The target is a CHAD domain-containing protein from Streptomyces.

Target sequence: MRASQRDADTLTAFEPLRYGARHLLATAETKLAQLPQNTVQSRWVYQLGVLRDALDRLDELHERWLATQDALPTTARPGTADFDDPLAEHHAESWSYLDDWATHGKTLREINSAARKARSPLAPIPLPAPLRRTAARK

Starting antibody Fv, numbered sequentially along each chain: VH: EVQLVESGGGLVQPGGSLRLSCAASGFTFSRFGMHWVRQAPGKGLEWVASILLVRGKTYYADSVKGRFTISADTSKNTAYLQMNSLRAEDTAVYYCARDLAVVGSSGFDYWGQGTLVTVSS VL: DIQMTQSPSSLSASVGDRVTITCRASQSIYGFVAWYQQKPGKAPKLLIYSDSNLASGVPSRFSGSRSGTDFTLTISSLQPEDFATYYCQQEYRRRYTFGQGTKVEIK

Predicted starting complex, target first:
Amino acid sequence: MRASQRDADTLTAFEPLRYGARHLLATAETKLAQLPQNTVQSRWVYQLGVLRDALDRLDELHERWLATQDALPTTARPGTADFDDPLAEHHAESWSYLDDWATHGKTLREINSAARKARSPLAPIPLPAPLRRTAARK
Amino acid sequence: EVQLVESGGGLVQPGGSLRLSCAASGFTFSRFGMHWVRQAPGKGLEWVASILLVRGKTYYADSVKGRFTISADTSKNTAYLQMNSLRAEDTAVYYCARDLAVVGSSGFDYWGQGTLVTVSS
Amino acid sequence: DIQMTQSPSSLSASVGDRVTITCRASQSIYGFVAWYQQKPGKAPKLLIYSDSNLASGVPSRFSGSRSGTDFTLTISSLQPEDFATYYCQQEYRRRYTFGQGTKVEIK
Repeated sequence: MRASQRDADTLTAFEPLRYGARHLLATAETKLAQLPQNTVQSRWVYQLGVLRDALDRLDELHERWLATQDALPTTARPGTADFDDPLAEHHAESWSYLDDWATHGKTLREINSAARKARSPLAPIPLPAPLRRTAARK
Repeated sequence: EVQLVESGGGLVQPGGSLRLSCAASGFTFSRFGMHWVRQAPGKGLEWVASILLVRGKTYYADSVKGRFTISADTSKNTAYLQMNSLRAEDTAVYYCARDLAVVGSSGFDYWGQGTLVTVSS
Repeated sequence: DIQMTQSPSSLSASVGDRVTITCRASQSIYGFVAWYQQKPGKAPKLLIYSDSNLASGVPSRFSGSRSGTDFTLTISSLQPEDFATYYCQQEYRRRYTFGQGTKVEIK
């Protein structure tokens, strides 16, 4: 029961993350479209494509999972093999698509940073952000 | 200035073929998705086909799949729609449109003026 | 595959009125919606993308929102140049579906 509830809670948590990730991706795609050509790294367009394809596959996988749940016998619930085995397969495939985001996801931050720099050449240039030890660092 | 200009429309008999062109200017063509949308006289908009140039992926509405082919020539900044086995219900103004985002999203921000295709015997 | 049902199919309104147009998806999906304005003899013009983002150059009286599978375009105070036909469009897995349109006419 408790382990089965944790698995159901994990599945539910993926849905808000997928929607939020799609919004972040759409923002980066729009910003990249507006950047001057000489500020664009050639890999960014490819990497956004990989991230978008992964979200499309996750959406397809979600639809297949809903159909699988509808087809389960009424006795299948968290903690039974009839529920837990299909759920485990769903999670395993989901992680393969999430690996693309782990590999290429920082591209979103890179594009956002380039967009901030292009907006105002007169704005103060912020300190590089890779190491922030205290709030007083400038 | 972003500009899209369609050409190649005309009158054709059922079963015939036409090739539409969409000449693009004012933006980095190879970075964007390009789409074809049609509108039958007095009717609404219908998406037809898309090409995402970065990865060379193409997508089609079920009503045209197997008969229409979208393509592009980045050296000419031009997208194409090859239409084969035309039917009367393909009669429409055909627009090309640019995707708002470089890999495709939910908005087409620039459109051409359209080219009319009439399929009748 | 996915159908977008717009309502109403037409409406009459006066300058200054608040106008609301709704689209419903035929299936439960999680795609973004765009809204377009089209005047007779012209190509469509993008108003709203990604559910609620205002396109460049579009007046702020236009807004878009989402509630479940219902998508809404609102014109807060109708102007003379807003009499046109409006279309919603949903993207899902690189396929696009337009609503059938809503004609907004002068009363």

All the structures and binding effects here are computed, and none has been measured in the lab.

The first mutant is light-chain F32M, in CDR-L1, where the phenylalanine lies against the target's Tyr19, Arg22, His23 and Ala26. It is predicted to bind more tightly than the starting design and becomes the incumbent. Methionine keeps the first three contacts and gives up Ala26. With no new contact to explain the gain, my guess is that a flexible side chain fits this helical surface more comfortably than a rigid ring.

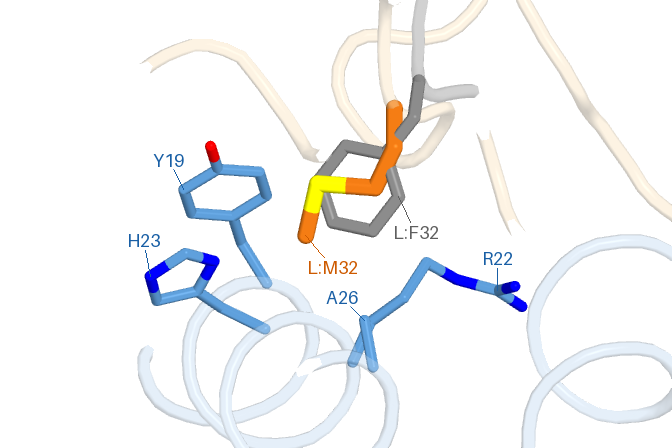
Light-chain F32M beside target Tyr19, Arg22, His23 and Ala26, with the old side chain in gray, the new one in orange and the target's residues in blue. Only one of the repeated predictions is pictured each time, with dashes for its possible hydrogen bonds; the description keeps to bonds found in a majority of the models.

Heavy-chain R31Y replaces a CDR-H1 arginine that hydrogen bonds to the backbone of target Leu32. Predicted binding is about the same, so the incumbent stays. The tyrosine loses that bond and rests on target Val45 instead, apparently an even trade of a polar contact for a hydrophobic one.

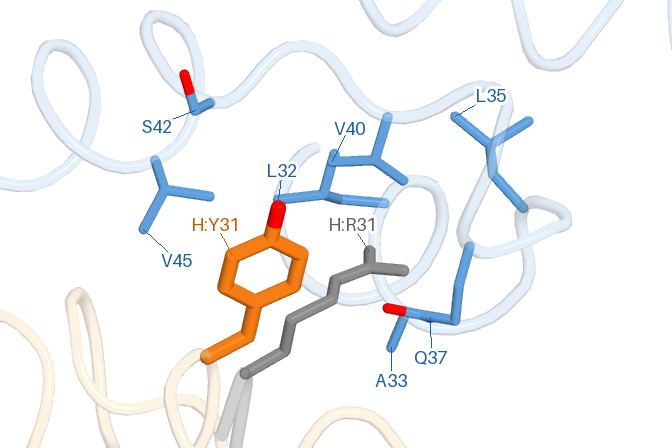
Heavy-chain R31Y, with target residues including Leu32, Gln37 and Val45.

Next is light-chain Y30P + D51E. Tyr30, in CDR-L1, hydrogen bonds to target Arg18 and packs against it and Asp59, while Asp51, in CDR-L2, hydrogen bonds to target Tyr19. The pair is expected to be a weaker binder and is dropped. No reliable bound structure emerges. Proline cannot reproduce the tyrosine's contacts, and the longer glutamate may overshoot its partner, but either could be responsible.

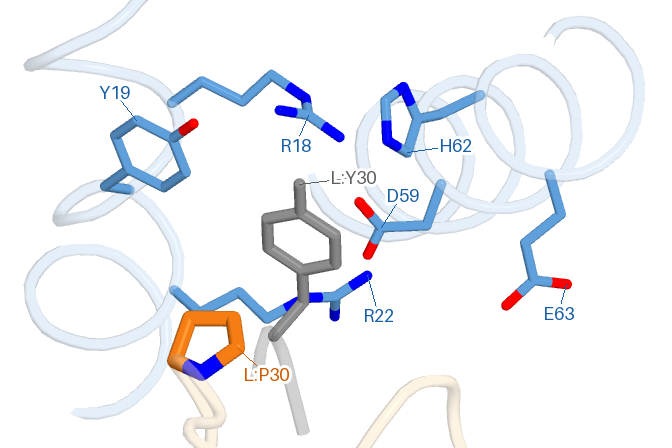
Light-chain Y30P, with target residues including Arg18, Tyr19 and Asp59.

Heavy-chain F32N + light-chain S50G alters a CDR-H1 ring that sits on target Ala33 and a CDR-L2 serine that just grazes target His23 and Ala26. The computed effect is roughly neutral, and the incumbent stands. Asn32 finds no consistent partner, Gly50 only brushes target Thr30, and the antibody shifts. In the heavy chain, Arg31 now hydrogen bonds to target Ser42 instead of Leu32, and Val54 and Arg55 reach target Tyr46, while Leu100 and Val102 let go of target Thr30 and Leu32, respectively. The gains and losses seem to cancel.

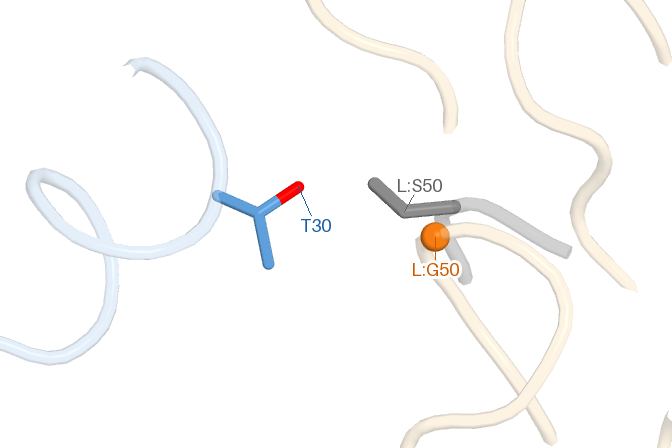
Light-chain S50G near target Thr30, with the old binder laid onto the new pose.

Light-chain R94S is in CDR-L3. The arginine forms a salt bridge with target Asp56 but also presses against target Arg52, another positive charge. This mutant is expected to be a stronger binder and takes over as the incumbent. Serine makes no lasting contact of its own. Heavy-chain Arg55 leaves target Gly49 and picks up both Asp56 and the position beside Arg52. Light-chain Glu91 loses its salt bridge to Arg52, and heavy-chain Arg31 its bond to the target's Leu32 backbone. The likely benefit is less crowding of positive charge, with Asp56 still paired.

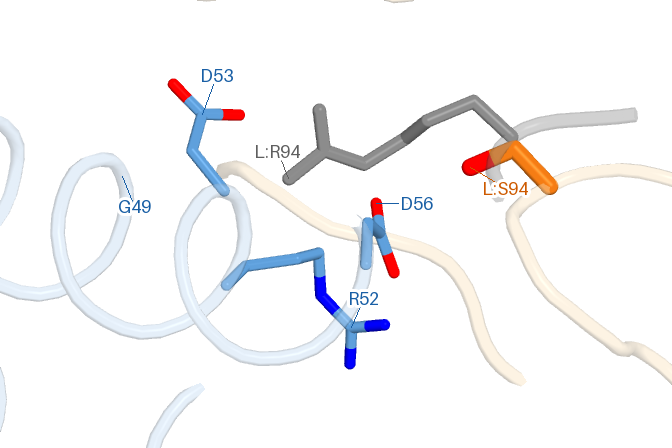
Light-chain R94S, with target Gly49, Arg52, Asp53 and Asp56.

Next door, light-chain R93L replaces an arginine that lies along target Asp56, Asp59 and Glu60 and forms a salt bridge with Glu63. It is predicted to bind about as well as the incumbent and is not kept. Leucine still packs against Asp56 and Glu60, and heavy-chain Arg55 no longer has its charge close to target Arg52. Aliphatic packing, perhaps helped by that relief, seems enough to cover the lost salt bridge.

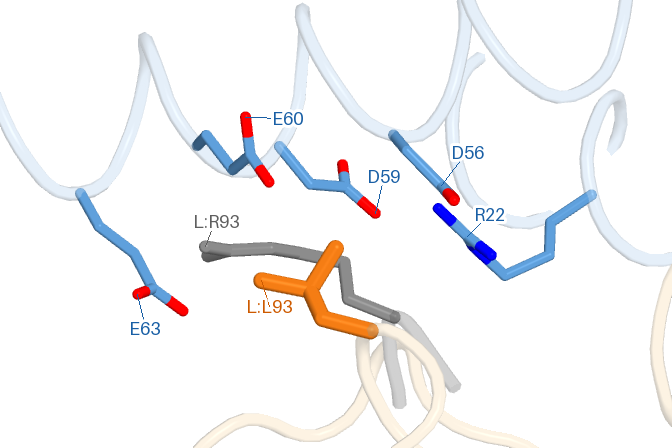
Light-chain R93L, with target Arg22, Asp56, Asp59, Glu60 and Glu63.

Light-chain R93Y puts a ring in place of the same arginine on that acidic patch. This substitution is computed to be strongly unfavorable and is discarded. Tyrosine touches target Asp56, Asp59 and Glu60 and even hydrogen bonds to the Glu60 backbone. However, light-chain Asp51 loses its bond to target Tyr19, and light-chain Tyr92 comes off Asp59. Since leucine managed without the charge, the trouble may be that the ring displaces its neighbors.

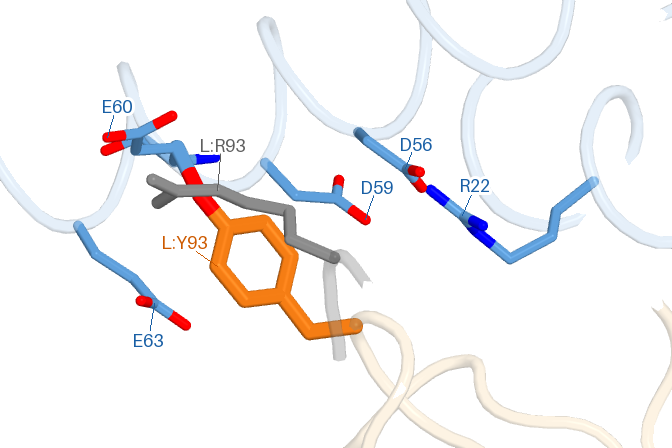
Light-chain R93Y, with target Arg22, Asp56, Asp59, Glu60 and Glu63.

Light-chain R93N swaps that arginine, with its Glu63 salt bridge, for a short amide. The mutant is predicted to bind much more weakly, so Arg93 remains. Its placement on the target is too uncertain to read contacts from. Taken together, the three substitutions suggest that this position needs some aliphatic surface without aromatic bulk, which arginine and leucine both offer.

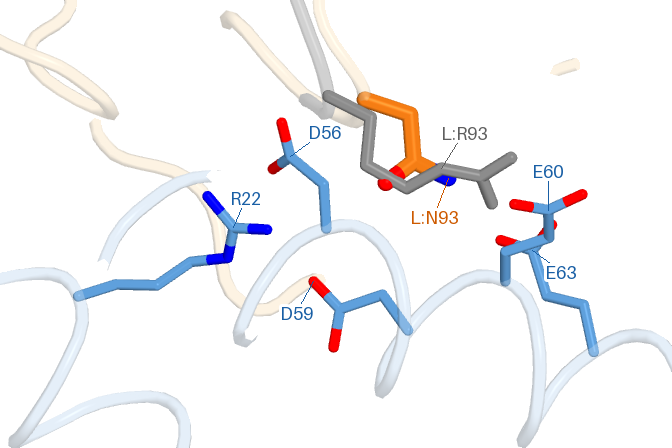
Light-chain R93N laid onto the earlier design's pose, with target Arg22, Asp56, Asp59, Glu60 and Glu63.

In heavy-chain V54W + light-chain Y30G, the CDR-H2 valine starts out against target Val45. The tyrosine, in the current incumbent, hydrogen bonds to target Glu15 and packs against Glu15, Arg18 and Tyr19. A much weaker binder is expected, and neither substitution is kept. There is no dependable pose. Tryptophan may be too big for the valine's spot and glycine removes all the ring's contacts, but the two effects cannot be separated.

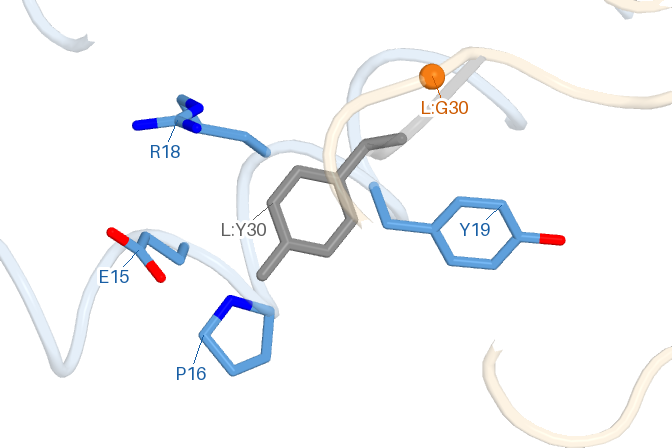
Light-chain Y30G laid onto the earlier design's pose, with target Glu15, Pro16, Arg18 and Tyr19.

Heavy-chain S106F enlarges a CDR-H3 residue that only skims target Thr30. It is computed to be very unfavorable and is set aside, with no convincing complex to inspect. The ring may clash or reshape the loop, since a slight contact does not necessarily mean there is room to fill.

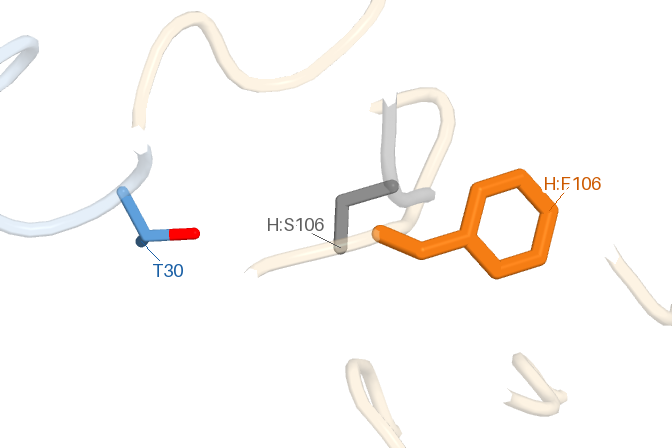
Heavy-chain S106F laid onto the earlier design's pose, near target Thr30.

Also in CDR-H3 is heavy-chain A101E + S105G. The alanine packs against target Glu29, and the serine lightly touches Glu29 and Arg52. This pair is predicted to bind far more weakly, leaving the incumbent in place. Again the binding mode is unresolved. A glutamate beside Glu29 would plausibly be repelled, though the glycine could also loosen the loop.

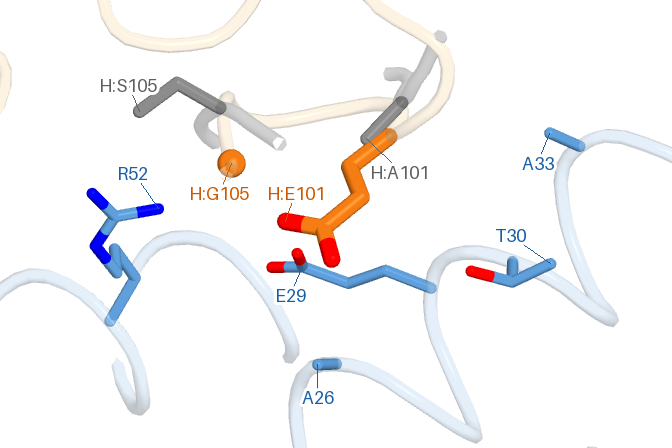
Heavy-chain A101E + S105G, with target residues including Glu29, Thr30 and Arg52.

Light-chain Y49E changes a framework tyrosine that rests on target Thr30. The mutant is expected to be a far weaker binder and goes no further. It cannot be placed with confidence, but exchanging a broad ring for a carboxylate probably costs packing and puts a charge where it is poorly solvated.

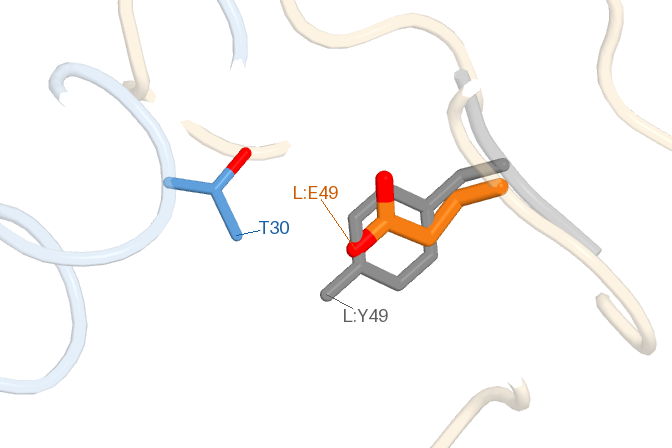
Light-chain Y49E laid onto the earlier design's pose, near target Thr30.

Then comes heavy-chain R31Y + L100Y. Arg31 by now makes only glancing contact with target Gln37, Val40 and Val45, and Leu100, in CDR-H3, packs against target Thr30. The combination is predicted to bind more tightly and becomes the incumbent. Tyr31 settles on Val45, while Tyr100 keeps Thr30 and adds a hydrogen bond to target Gln34. Heavy-chain Ala101 also reaches Thr30, light-chain Met32 picks up target Ala26, and heavy-chain Arg55 loses its close charge encounter with target Arg52. R31Y alone was neutral earlier, which points toward L100Y, but that was in a different background, so both may contribute.

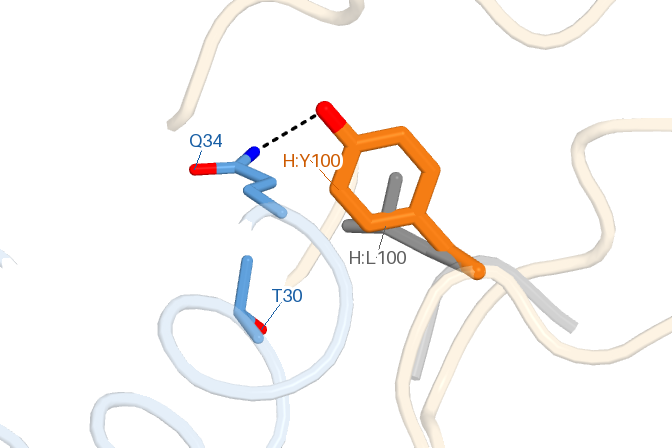
Heavy-chain L100Y, with target Thr30 and Gln34.

Heavy-chain A101S adds a hydroxyl to the alanine now tucked against target Glu29 and Thr30. The substitution is computed to be sharply unfavorable, and alanine is retained. Serine keeps Glu29 but loses Thr30, light-chain Met32 slips off target Ala26, and heavy-chain Val103 gains target Gly49. These modest shifts don't fully explain so large a drop. A snug site that dislikes polar groups would fit both this result and the earlier mutant containing A101E.

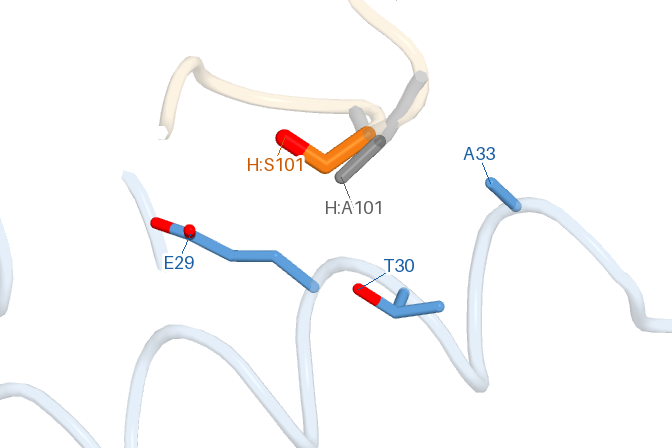
Heavy-chain A101S, with target Glu29, Thr30 and Ala33.

Heavy-chain V102P + light-chain Y30D involves a CDR-H3 valine that makes a backbone-to-backbone hydrogen bond with target Glu29 and packs against Glu29, Leu32 and Ala33. The tyrosine currently lies on target Arg18 and Tyr19. A much weaker binder is predicted, so the incumbent holds. Pro102 keeps only Leu32, and Asp30 touches target Tyr19 and Arg22. Light-chain Glu91 regains its salt bridge to target Arg52, but heavy-chain Phe32, Tyr100 and Ala101 lose target Ala33, Gln34 and Thr30, respectively. Proline has no backbone NH to donate and may unseat the loop, although the aspartate could share the blame.

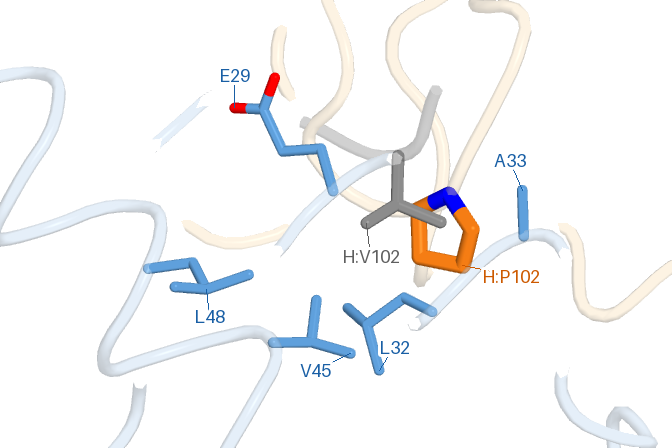
Heavy-chain V102P, with target residues including Glu29, Leu32 and Ala33.

The best design overall carries light-chain F32M + R94S and heavy-chain R31Y + L100Y. It is predicted to bind much more tightly than the starting antibody, with moderate confidence in the modelled interface.

Final sequence: VH: EVQLVESGGGLVQPGGSLRLSCAASGFTFSYFGMHWVRQAPGKGLEWVASILLVRGKTYYADSVKGRFTISADTSKNTAYLQMNSLRAEDTAVYYCARDYAVVGSSGFDYWGQGTLVTVSS VL: DIQMTQSPSSLSASVGDRVTITCRASQSIYGMVAWYQQKPGKAPKLLIYSDSNLASGVPSRFSGSRSGTDFTLTISSLQPEDFATYYCQQEYRSRYTFGQGTKVEIK

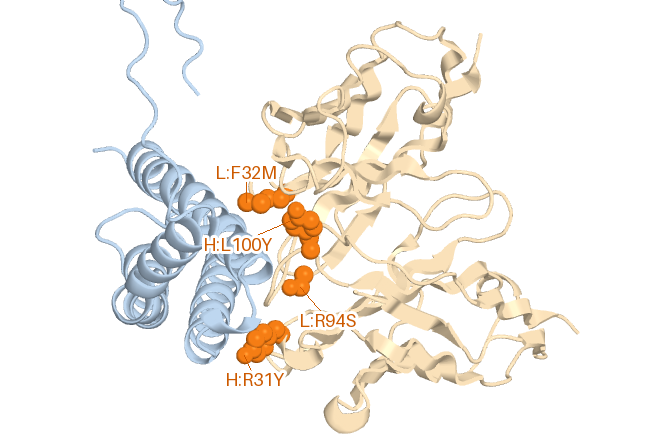
The whole final complex, with the target in pale blue, the binder in pale orange and the side chains that differ from the start as orange spheres.

For this target, the predictions favor a closely fitted CDR-H3 over the helix running from Glu29 to Gln34. In the heavy chain, that means tyrosine at 100 to reach target Thr30 and Gln34, a small nonpolar alanine at 101, and valines at 102 and 103, with the backbone hydrogen bond at 102 intact. Heavy-chain Tyr31 and Val54 cover target Val45. In the light chain, the predictions favor flexible methionine at 32 and aromatic Tyr49 against target Thr30. Tyr30 also looks worth keeping, although it was only ever changed alongside another residue.

The target's acidic stretch from Asp53 to Glu63 pairs with heavy-chain Arg55 and light-chain Arg93, with leucine tolerated at the latter, while a small neutral residue is preferred at light-chain 94. The predictions argue against crowding positive charge around target Arg52, polar groups at heavy-chain 101, a large ring at heavy-chain 106, an acid at light-chain 49, and tyrosine or asparagine at light-chain 93.